# Reshaping a three-helix minibinder for a HEAT repeat protein

The target is a HEAT repeat protein from Methanoregulaceae.

Target sequence: MTGTRAGADSVGAIVKDLYSHDWSTRQAAVQRIGSIGSPDDLSALFSLLRREKWYIREAAAAGIRVLSSPAVIPVLRAVMRDGDDILRNAATCALGNMRSREAEAILEKAADDPDCRVRKNARVSLQRIRAPLP

Starting binder sequence: VSREFLEILRRFLIVFRESLPEFLRSSSPEEREAVFDRFEREAEQLYREFLRVNGSSDSREAFNAFFNLLEQAYFAFRRIARRLE

Modelled complex:
Amino acid sequence: MTGTRAGADSVGAIVKDLYSHDWSTRQAAVQRIGSIGSPDDLSALFSLLRREKWYIREAAAAGIRVLSSPAVIPVLRAVMRDGDDILRNAATCALGNMRSREAEAILEKAADDPDCRVRKNARVSLQRIRAPLP
Amino acid sequence: VSREFLEILRRFLIVFRESLPEFLRSSSPEEREAVFDRFEREAEQLYREFLRVNGSSDSREAFNAFFNLLEQAYFAFRRIARRLE
């Protein structure tokens, strides 16, 4: 499969599909979010999501939570600084998939987040990062 | 299903039941959008209350059920709006 052009066109289609009346189309968009490995694509997605309705941000959060590429950690750090509670919580969960000292440091700070869901999931994600490898 | 989920569902259904007749009685697209905007705000408040009450729980089943109901209500209002115009 050839790669697609990165940037606003690609992530714009994902956001459009999150608004689809068709459940399968919405779930495919969630899966595409979970497969993002490009920091530029993820940053573009977060930029669009800031202007979207809260329930669209929650739908996208389901995909964000399963991100696992360490390449996007800098984007997740930025979201922890200036995202809303929905997006910060999703980033907190995603960081738990990334065994990195950088992710651990971000999660340690997130354990003091003003949002209770973010605090709880930061502690869960820290436990995951610190668990012995199988 | 948890008792907390059932209470949030009950309150959501009240919000929907109160909004729908007002939506159907509206005489312009602007009035319909205003009703929908109120519905969205009230639905968000209930959703955030659900998150606060269930913040110690990672109940994806309850979240998915509530989110699916919200999506269905959202798209139902959108379909009705298209038919009224």

Every pose and every change in binding described here comes from a computational model that scores predicted interfaces; nothing has been measured.

## Helices 2 and 3 of the binder

What happens when an acid on binder helix 2 becomes a greasy side chain and a base on helix 3 becomes a different base, as in p.Glu44Leu/p.Arg79Lys?

The pair is predicted to weaken binding, so the parent stays as it is. The model settles on no reliable docked arrangement for either version, so no contact can explain the drop. Leucine removes a negative charge, while lysine keeps a positive one, but the design does not show which mutation matters.

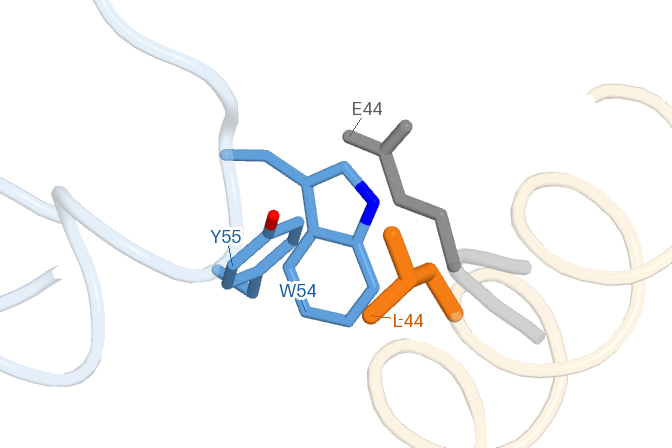
Close-up of p.Glu44Leu near target Trp54 and Tyr55, with the old side chain gray, the new one orange, the target blue, and the old binder laid onto the new pose. Each close-up shows one of several predicted models, with close polar atoms joined by dashes; the text counts only contacts that most of the models share.

On helix 3, p.Asn68Phe/p.Phe75Tyr swaps a polar residue for an aromatic one and adds a hydroxyl to a second aromatic. Does the target notice?

Hardly: the pair is predicted to be harmless, with affinity about level with the parent, which is kept. The docking remains uncertain on both sides of the comparison. Tyrosine preserves the aromatic ring at position 75, which may be why that change is tolerated.

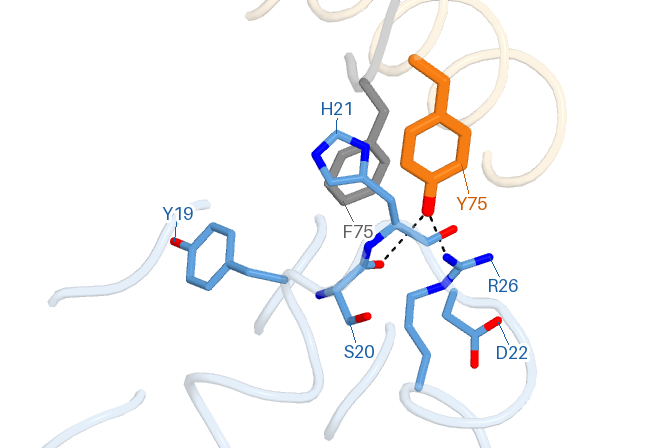
Close-up of p.Phe75Tyr with target residues Tyr19, Ser20, His21, Asp22 and Arg26.

Helix 2 carries Tyr47 in its second half and Gly55 at its end. What does p.Tyr47Met/p.Gly55Gln do?

Predicted affinity is lower, and the parent is retained. Methionine is nonpolar but has no aromatic ring; glutamine puts a polar side chain where glycine has none. With no dependable pose before or after, the cause cannot be traced to either position.

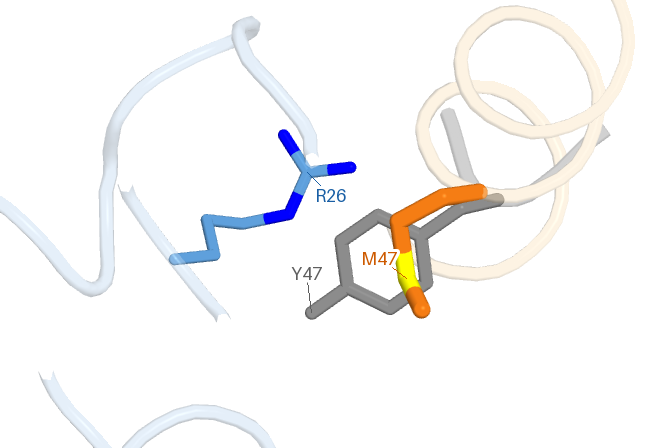
Close-up of p.Tyr47Met near target Arg26, with the old binder laid onto the new pose.

Suppose helix 2 loses one acid and gains another, through p.Glu40Ala/p.Arg48Asp. How does the complex respond?

The double mutation is predicted to destabilize the complex, leaving the parent unchanged. One change erases a negative charge and the other turns a positive charge negative, so the binder's electrostatics shift in two places. Again the pose is too uncertain to say which partners are affected.

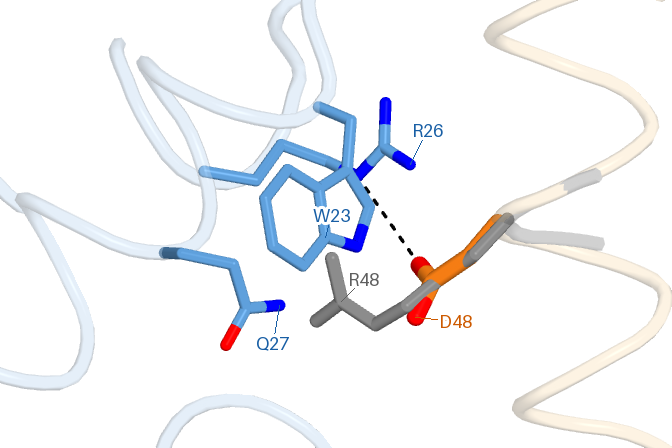
Close-up of p.Arg48Asp with target residues Trp23, Arg26 and Gln27, with the old binder laid onto the new pose.

## Around Lys53, Trp54 and Tyr55 of the target

Four mutations now arrive together: p.Pro21Ala/p.Glu40Asp/p.Ala43Gly/p.Tyr74Ile, on helices 1, 2, 2 and 3. What is their joint effect?

The set is predicted to strengthen binding, and all four changes pass into the new parent. The parent had no trustworthy pose, but now contacts can be read. Asp40 forms a salt bridge with target Lys53 and hydrogen bonds to target Trp54, one of them through its own backbone. Ile74 packs against target Tyr55, Gly43 makes only slight contact with Trp54, and Ala21 has no lasting contact. An acid beside Lys53 is a sensible charge match, though the gain belongs to the set.

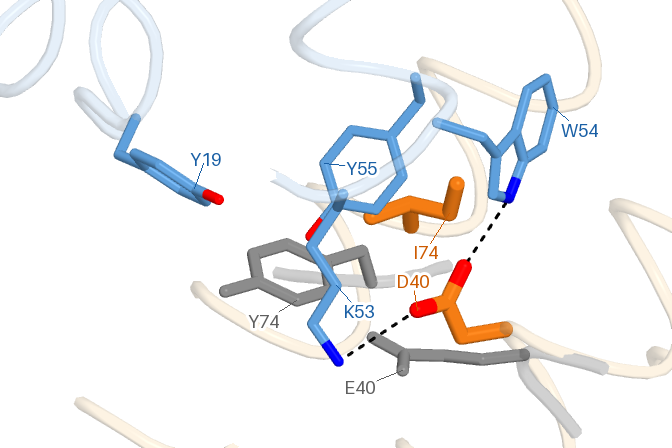
Close-up of p.Glu40Asp and p.Tyr74Ile with target residues Tyr19, Lys53, Trp54 and Tyr55.

What if that acid becomes a large aromatic while a helix 3 base becomes nonpolar, in p.Asp40Phe/p.Arg78Leu?

The result is predicted to be strongly harmful, and the parent stands. In the parent, Asp40 pairs with target Lys53 and hydrogen-bonds to Trp54, while the side chain of Arg78 hydrogen-bonds to the backbone of target Tyr19 and packs on Tyr19 and His21. The mutant has no reliable pose in which to find replacements. Losing the charge partner for Lys53 probably contributes, but Arg78 changes too.

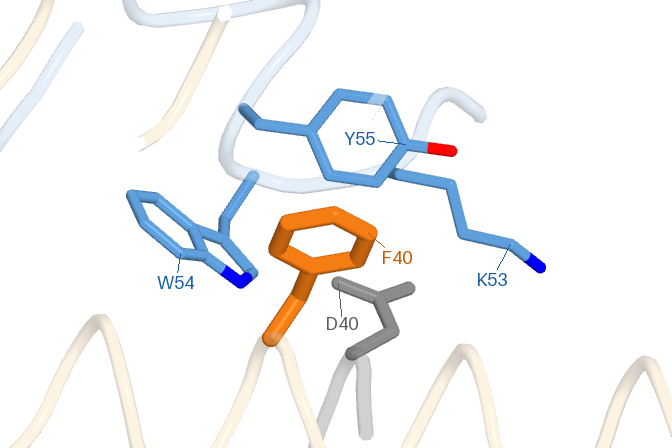
Close-up of p.Asp40Phe with target residues Lys53, Trp54 and Tyr55.

Can nonpolar but non-aromatic side chains serve at two contact positions, as p.Glu44Leu/p.Phe75Met proposes?

Predicted affinity is lower than the parent's, so neither mutation is kept. Binder Glu44 had been resting against target Trp54, and Phe75 against Tyr19, Ser20, Arg26 and Tyr55. With leucine and methionine, the docked arrangement is no longer dependable. Loss of the aromatic ring at position 75 is a plausible factor, but the pairing leaves its share unknown.

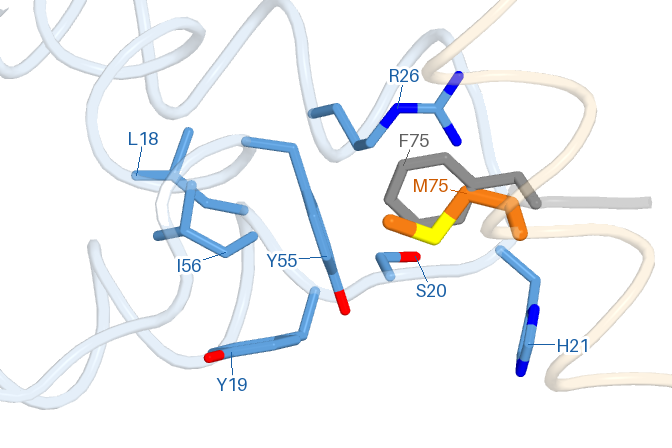
Close-up of p.Phe75Met with target residues Leu18, Tyr19, Ser20, His21, Arg26, Tyr55 and Ile56.

## Toward His21 and Lys120 of the target

Next, p.Gly55Val gives the end of helix 2 a side chain, and p.Arg78Gln takes a charge off helix 3. Do these help?

Together they are predicted to stabilize the complex, and both join the parent. Gly55 had no lasting contact; Val55 packs on target Cys116, Arg117 and Lys120, and its backbone hydrogen-bonds to Lys120. Gln78 gives up Arg78's contacts with Tyr19 but still packs on His21, which Phe75 now touches as well. The likely benefit is valine's nonpolar surface, which glycine lacks.

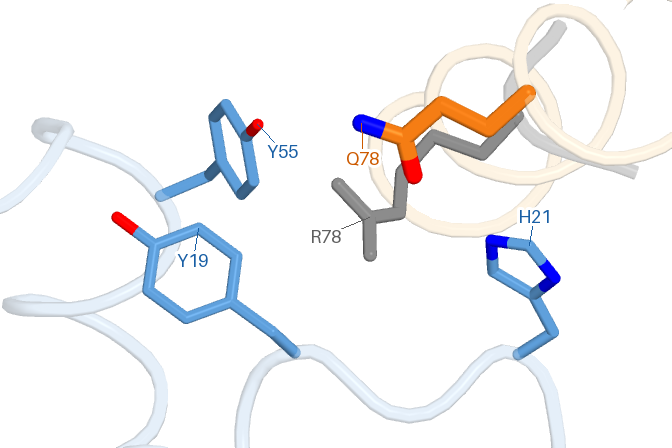
Close-up of p.Arg78Gln with target residues Tyr19, His21 and Tyr55.

Would two neighbouring acids on helix 2 be better as nonpolar residues, in p.Asp40Phe/p.Glu44Ile?

No: the exchange is predicted to weaken binding greatly, and the parent carries on unaltered. It costs Asp40's salt bridge with target Lys53 and hydrogen bond to Trp54, along with Glu44's packing on Trp54, and the model finds no firm pose instead. Removing negative charge near Lys53 fits the loss, although the two positions are not separated.

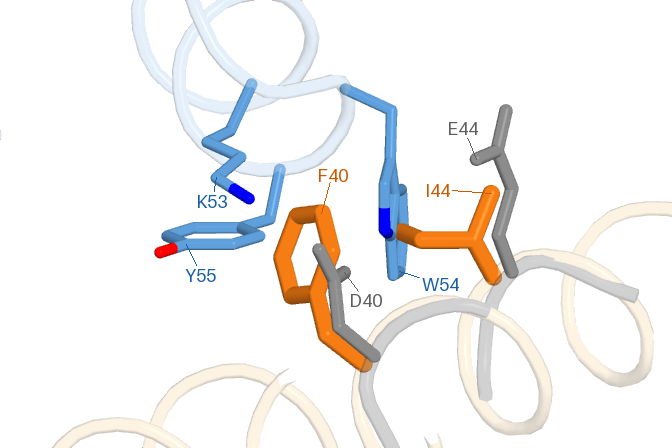
Close-up of p.Asp40Phe and p.Glu44Ile with target residues Lys53, Trp54 and Tyr55, with the variant laid onto the earlier design's pose.

What does the binder gain or lose if helix 2 drops a hydroxyl and helix 3 reverses a charge, through p.Tyr47Phe/p.Arg82Asp?

Predicted affinity is higher, and the two mutations become part of the parent. Phe47 keeps Tyr47's packing on target Trp54 and Glu58 but loses the hydrogen bond to Glu58. Asp82 keeps a hydrogen bond to target His21 but no longer packs on it. Both positions seem to lose contact, so the contacts alone do not explain the gain; the retained aromatic ring at least accounts for the preserved packing.

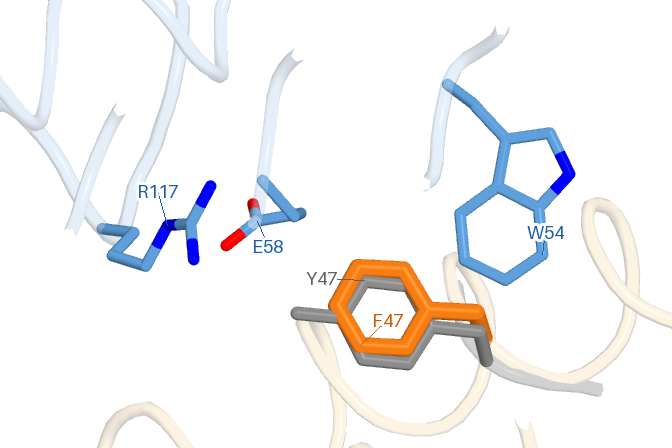
Close-up of p.Tyr47Phe with target residues Trp54, Glu58 and Arg117.

## The Glu58 to Lys120 side of the target

How does the target respond to four mostly modest substitutions, p.Glu7Asp/p.Phe36Ser/p.Leu51Val/p.Ala73Ser, spread over all three helices?

They are predicted to be helpful as a group, and all four are carried forward. Positions 7 and 73 have no lasting target contact before or after. Ser36 gives up Phe36's faint touch on target Tyr55, whereas Val51 still packs on Arg117, as Leu51 did. Elsewhere, Asp40 packs on Tyr55, Phe67 packs on Trp54 and Gln78 hydrogen-bonds to Tyr55, while Phe63 leaves Glu58 and Leu70 leaves Trp54. These mixed shifts do not single out a cause.

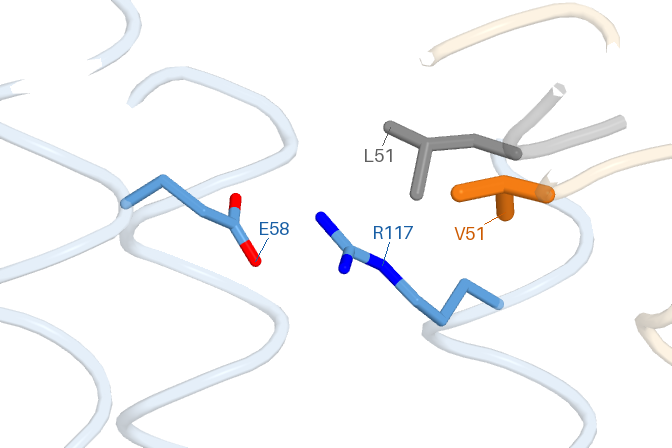
Close-up of p.Leu51Val with target residues Glu58 and Arg117.

Both changes in p.Ser36Phe/p.Phe47Arg fall on helix 2: one restores an aromatic, the other trades an aromatic for a positive charge. Is that a good exchange?

It is predicted to be harmful, and the parent remains. Arg47 does find partners, forming salt bridges with target Glu58 and Asp85 and packing on Trp54, Glu58 and Ile86. It also lies close to Arg117, and binder Arg48 loses its own salt bridge with Asp85. Repulsion between like charges may offset the new attractions, but Phe36, back to lightly touching Tyr55, changes at the same time.

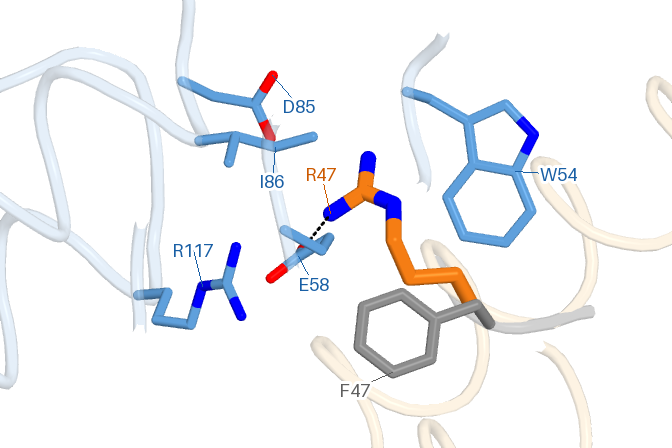
Close-up of p.Phe47Arg with target residues Trp54, Glu58, Asp85, Ile86 and Arg117.

In the loop before helix 3 and at the start of that helix, p.Asp58Asn/p.Glu61Ala removes two negative charges. What follows?

The pair is predicted to strengthen binding and enters the parent. Asp58 had a salt bridge with target Lys120; Asn58 instead packs on Lys120 and hydrogen-bonds to Asn121. Position 61 has no lasting contact in either version. A neutral amide suits a polar neighbour such as Asn121, which may compensate for the lost charge pair. Arg60 and Leu70 also gain packing, on target Arg65 and Trp54, while Val55 loses its backbone hydrogen bond to Lys120.

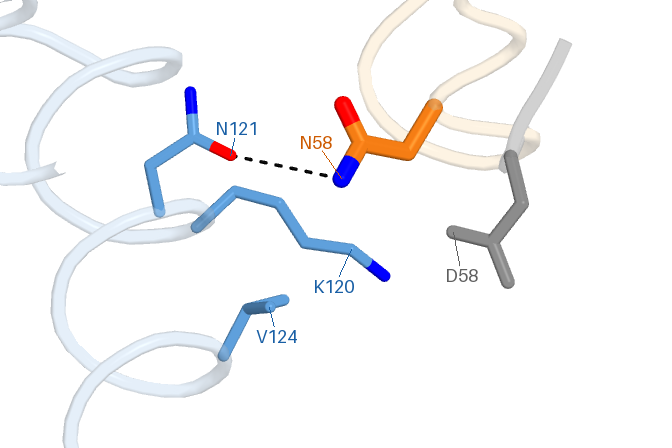
Close-up of p.Asp58Asn with target residues Lys120, Asn121 and Val124.

## Arg26, Trp54 and their surroundings

Can a tyrosine on helix 3 take over from an acid while a helix 2 base turns acidic, as in p.Arg52Glu/p.Glu71Tyr?

The complex is predicted to be severely destabilized, so the parent is kept. Glu71 had a salt bridge with target Arg26. Tyr71 packs on Arg26, Tyr55 and Ala59 and hydrogen-bonds to the backbone of Leu18, yet these additions do not rescue the score. Loss of the opposite charge facing Arg26 is a likely contributor. Arg52 had only grazed Cys116, but its charge reversal cannot be excluded.

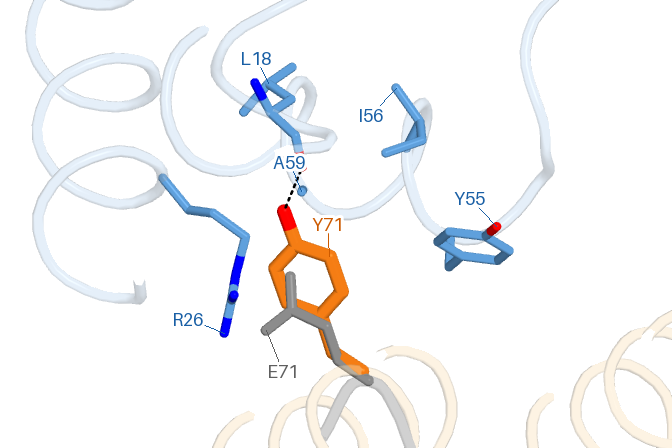
Close-up of p.Glu71Tyr with target residues Leu18, Arg26, Tyr55, Ile56 and Ala59.

What if helix 2 gets a shorter acid and regains a hydroxyl, with p.Glu44Asp/p.Phe47Tyr?

Predicted affinity is much lower, and the parent does not change. On paper, the direct contacts look intact: Asp44 still packs on target Trp54, and Tyr47 packs on Trp54 and Glu58 while adding a hydrogen bond to Glu58. Asn58, however, loses its packing on Lys120 and its hydrogen bond to Asn121, though it now hydrogen-bonds to Lys120. The contacts do not account for so large a drop.

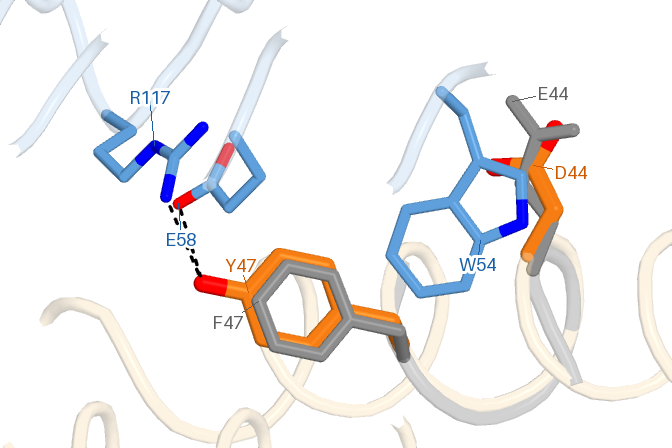
Close-up of p.Phe47Tyr and p.Glu44Asp with target residues Trp54, Glu58 and Arg117.

The set p.Val51Thr/p.Arg60Ile/p.Phe63Gly/p.Gln78Ile alters one site on helix 2 and three on helix 3. Does the interface tolerate it?

It is predicted to weaken binding, and none of the four is adopted. Thr51 still packs on target Arg117, but Ile60 loses Arg60's packing on Arg65 and Gly63 loses a light touch on Glu58 and Arg117. Ile78 keeps its packing on His21 without the hydrogen bond to Tyr55. A nonpolar side chain cannot make that bond, which may explain part of the fall.

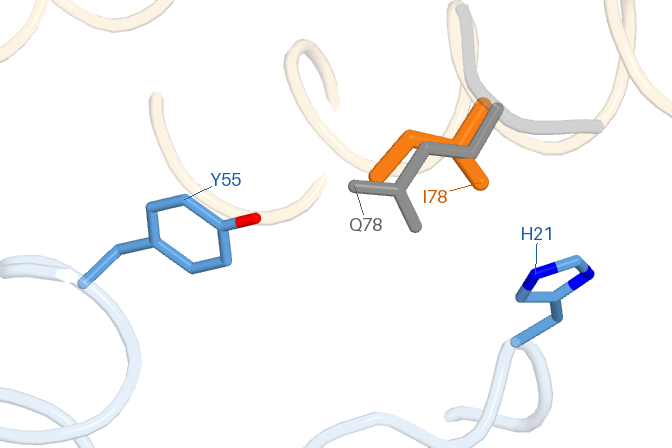
Close-up of p.Gln78Ile with target residues His21 and Tyr55.

Finally, p.Leu70Ala/p.Ile80Arg shortens one nonpolar residue on helix 3 and replaces another with a base. What is the consequence?

The pair is predicted to be harmful, and the parent is left in place. Leu70 packs on target Trp54, while Ala70 only grazes it. Position 80 has no lasting contact either way. Reduced nonpolar surface against Trp54 is a reasonable explanation, though Arg60's packing on Arg65 and Gln78's hydrogen bond to Tyr55 disappear too.

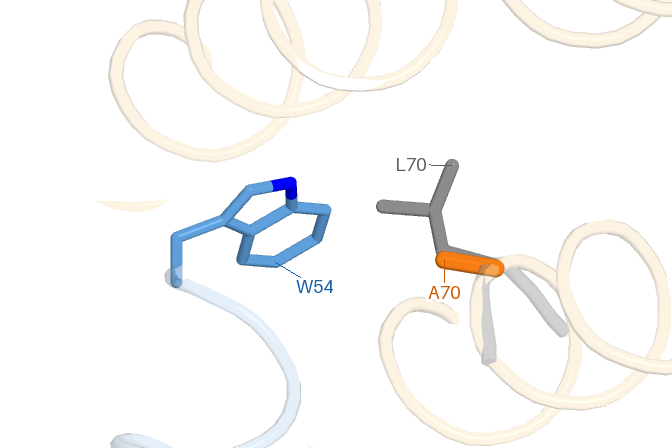
Close-up of p.Leu70Ala with target residue Trp54.

## The finished binder

The best design is the parent that emerges from p.Asp58Asn/p.Glu61Ala. Its predicted affinity is far higher than the starting binder's, and its modelled pose is now confident.

Final binder sequence: VSREFLDILRRFLIVFRESLAEFLRSSSPEEREAVSDRFDREGEQLFREFVRVNVSSNSRAAFNAFFNLLEQSIFAFQRIADRLE

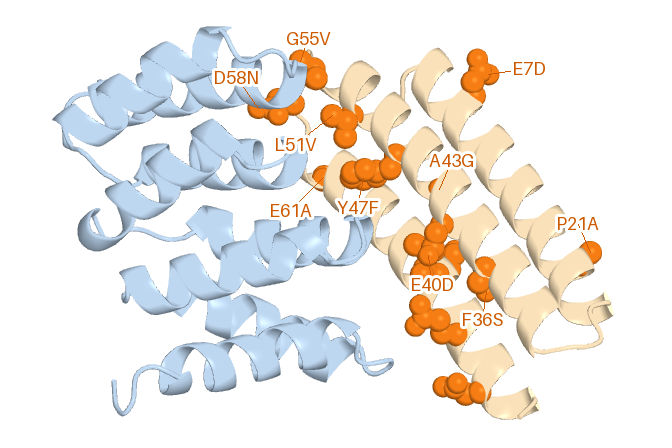
The whole final complex, with the target pale blue, the binder pale orange, and side chains that differ from the start shown as orange spheres.

## What this target wants from a binder

The predictions favor binder helices 2 and 3 laid around target Trp54 and Tyr55, with charges matched at the edges. On helix 2, they favor an acid at position 40 to pair with Lys53; both designs with phenylalanine there fall sharply, though each carries a second mutation. Glutamate is the safest choice at 44, since leucine, isoleucine and aspartate all appear in weaker designs. Phenylalanine suits 47, beside Trp54 and Glu58. Small nonpolar valines serve at 51 and 55, near Arg117 and Lys120, and Arg48 offers a partner for Asp85.

In the loop, Asn58 suits Lys120 and Asn121. On helix 3, an acid at 71 faces Arg26, an aromatic at 75 covers Tyr19, His21, Arg26 and Tyr55, and nonpolar residues at 67, 70 and 74 pack around Trp54 and Tyr55. Glutamine at 78 reaches both His21 and Tyr55.

What to avoid is losing the acids at 40 and 71, adding positive charge near Arg117, or trimming Leu70. Because mutations were always combined, these are leanings rather than rules, and whether any of these designs truly binds is unknown.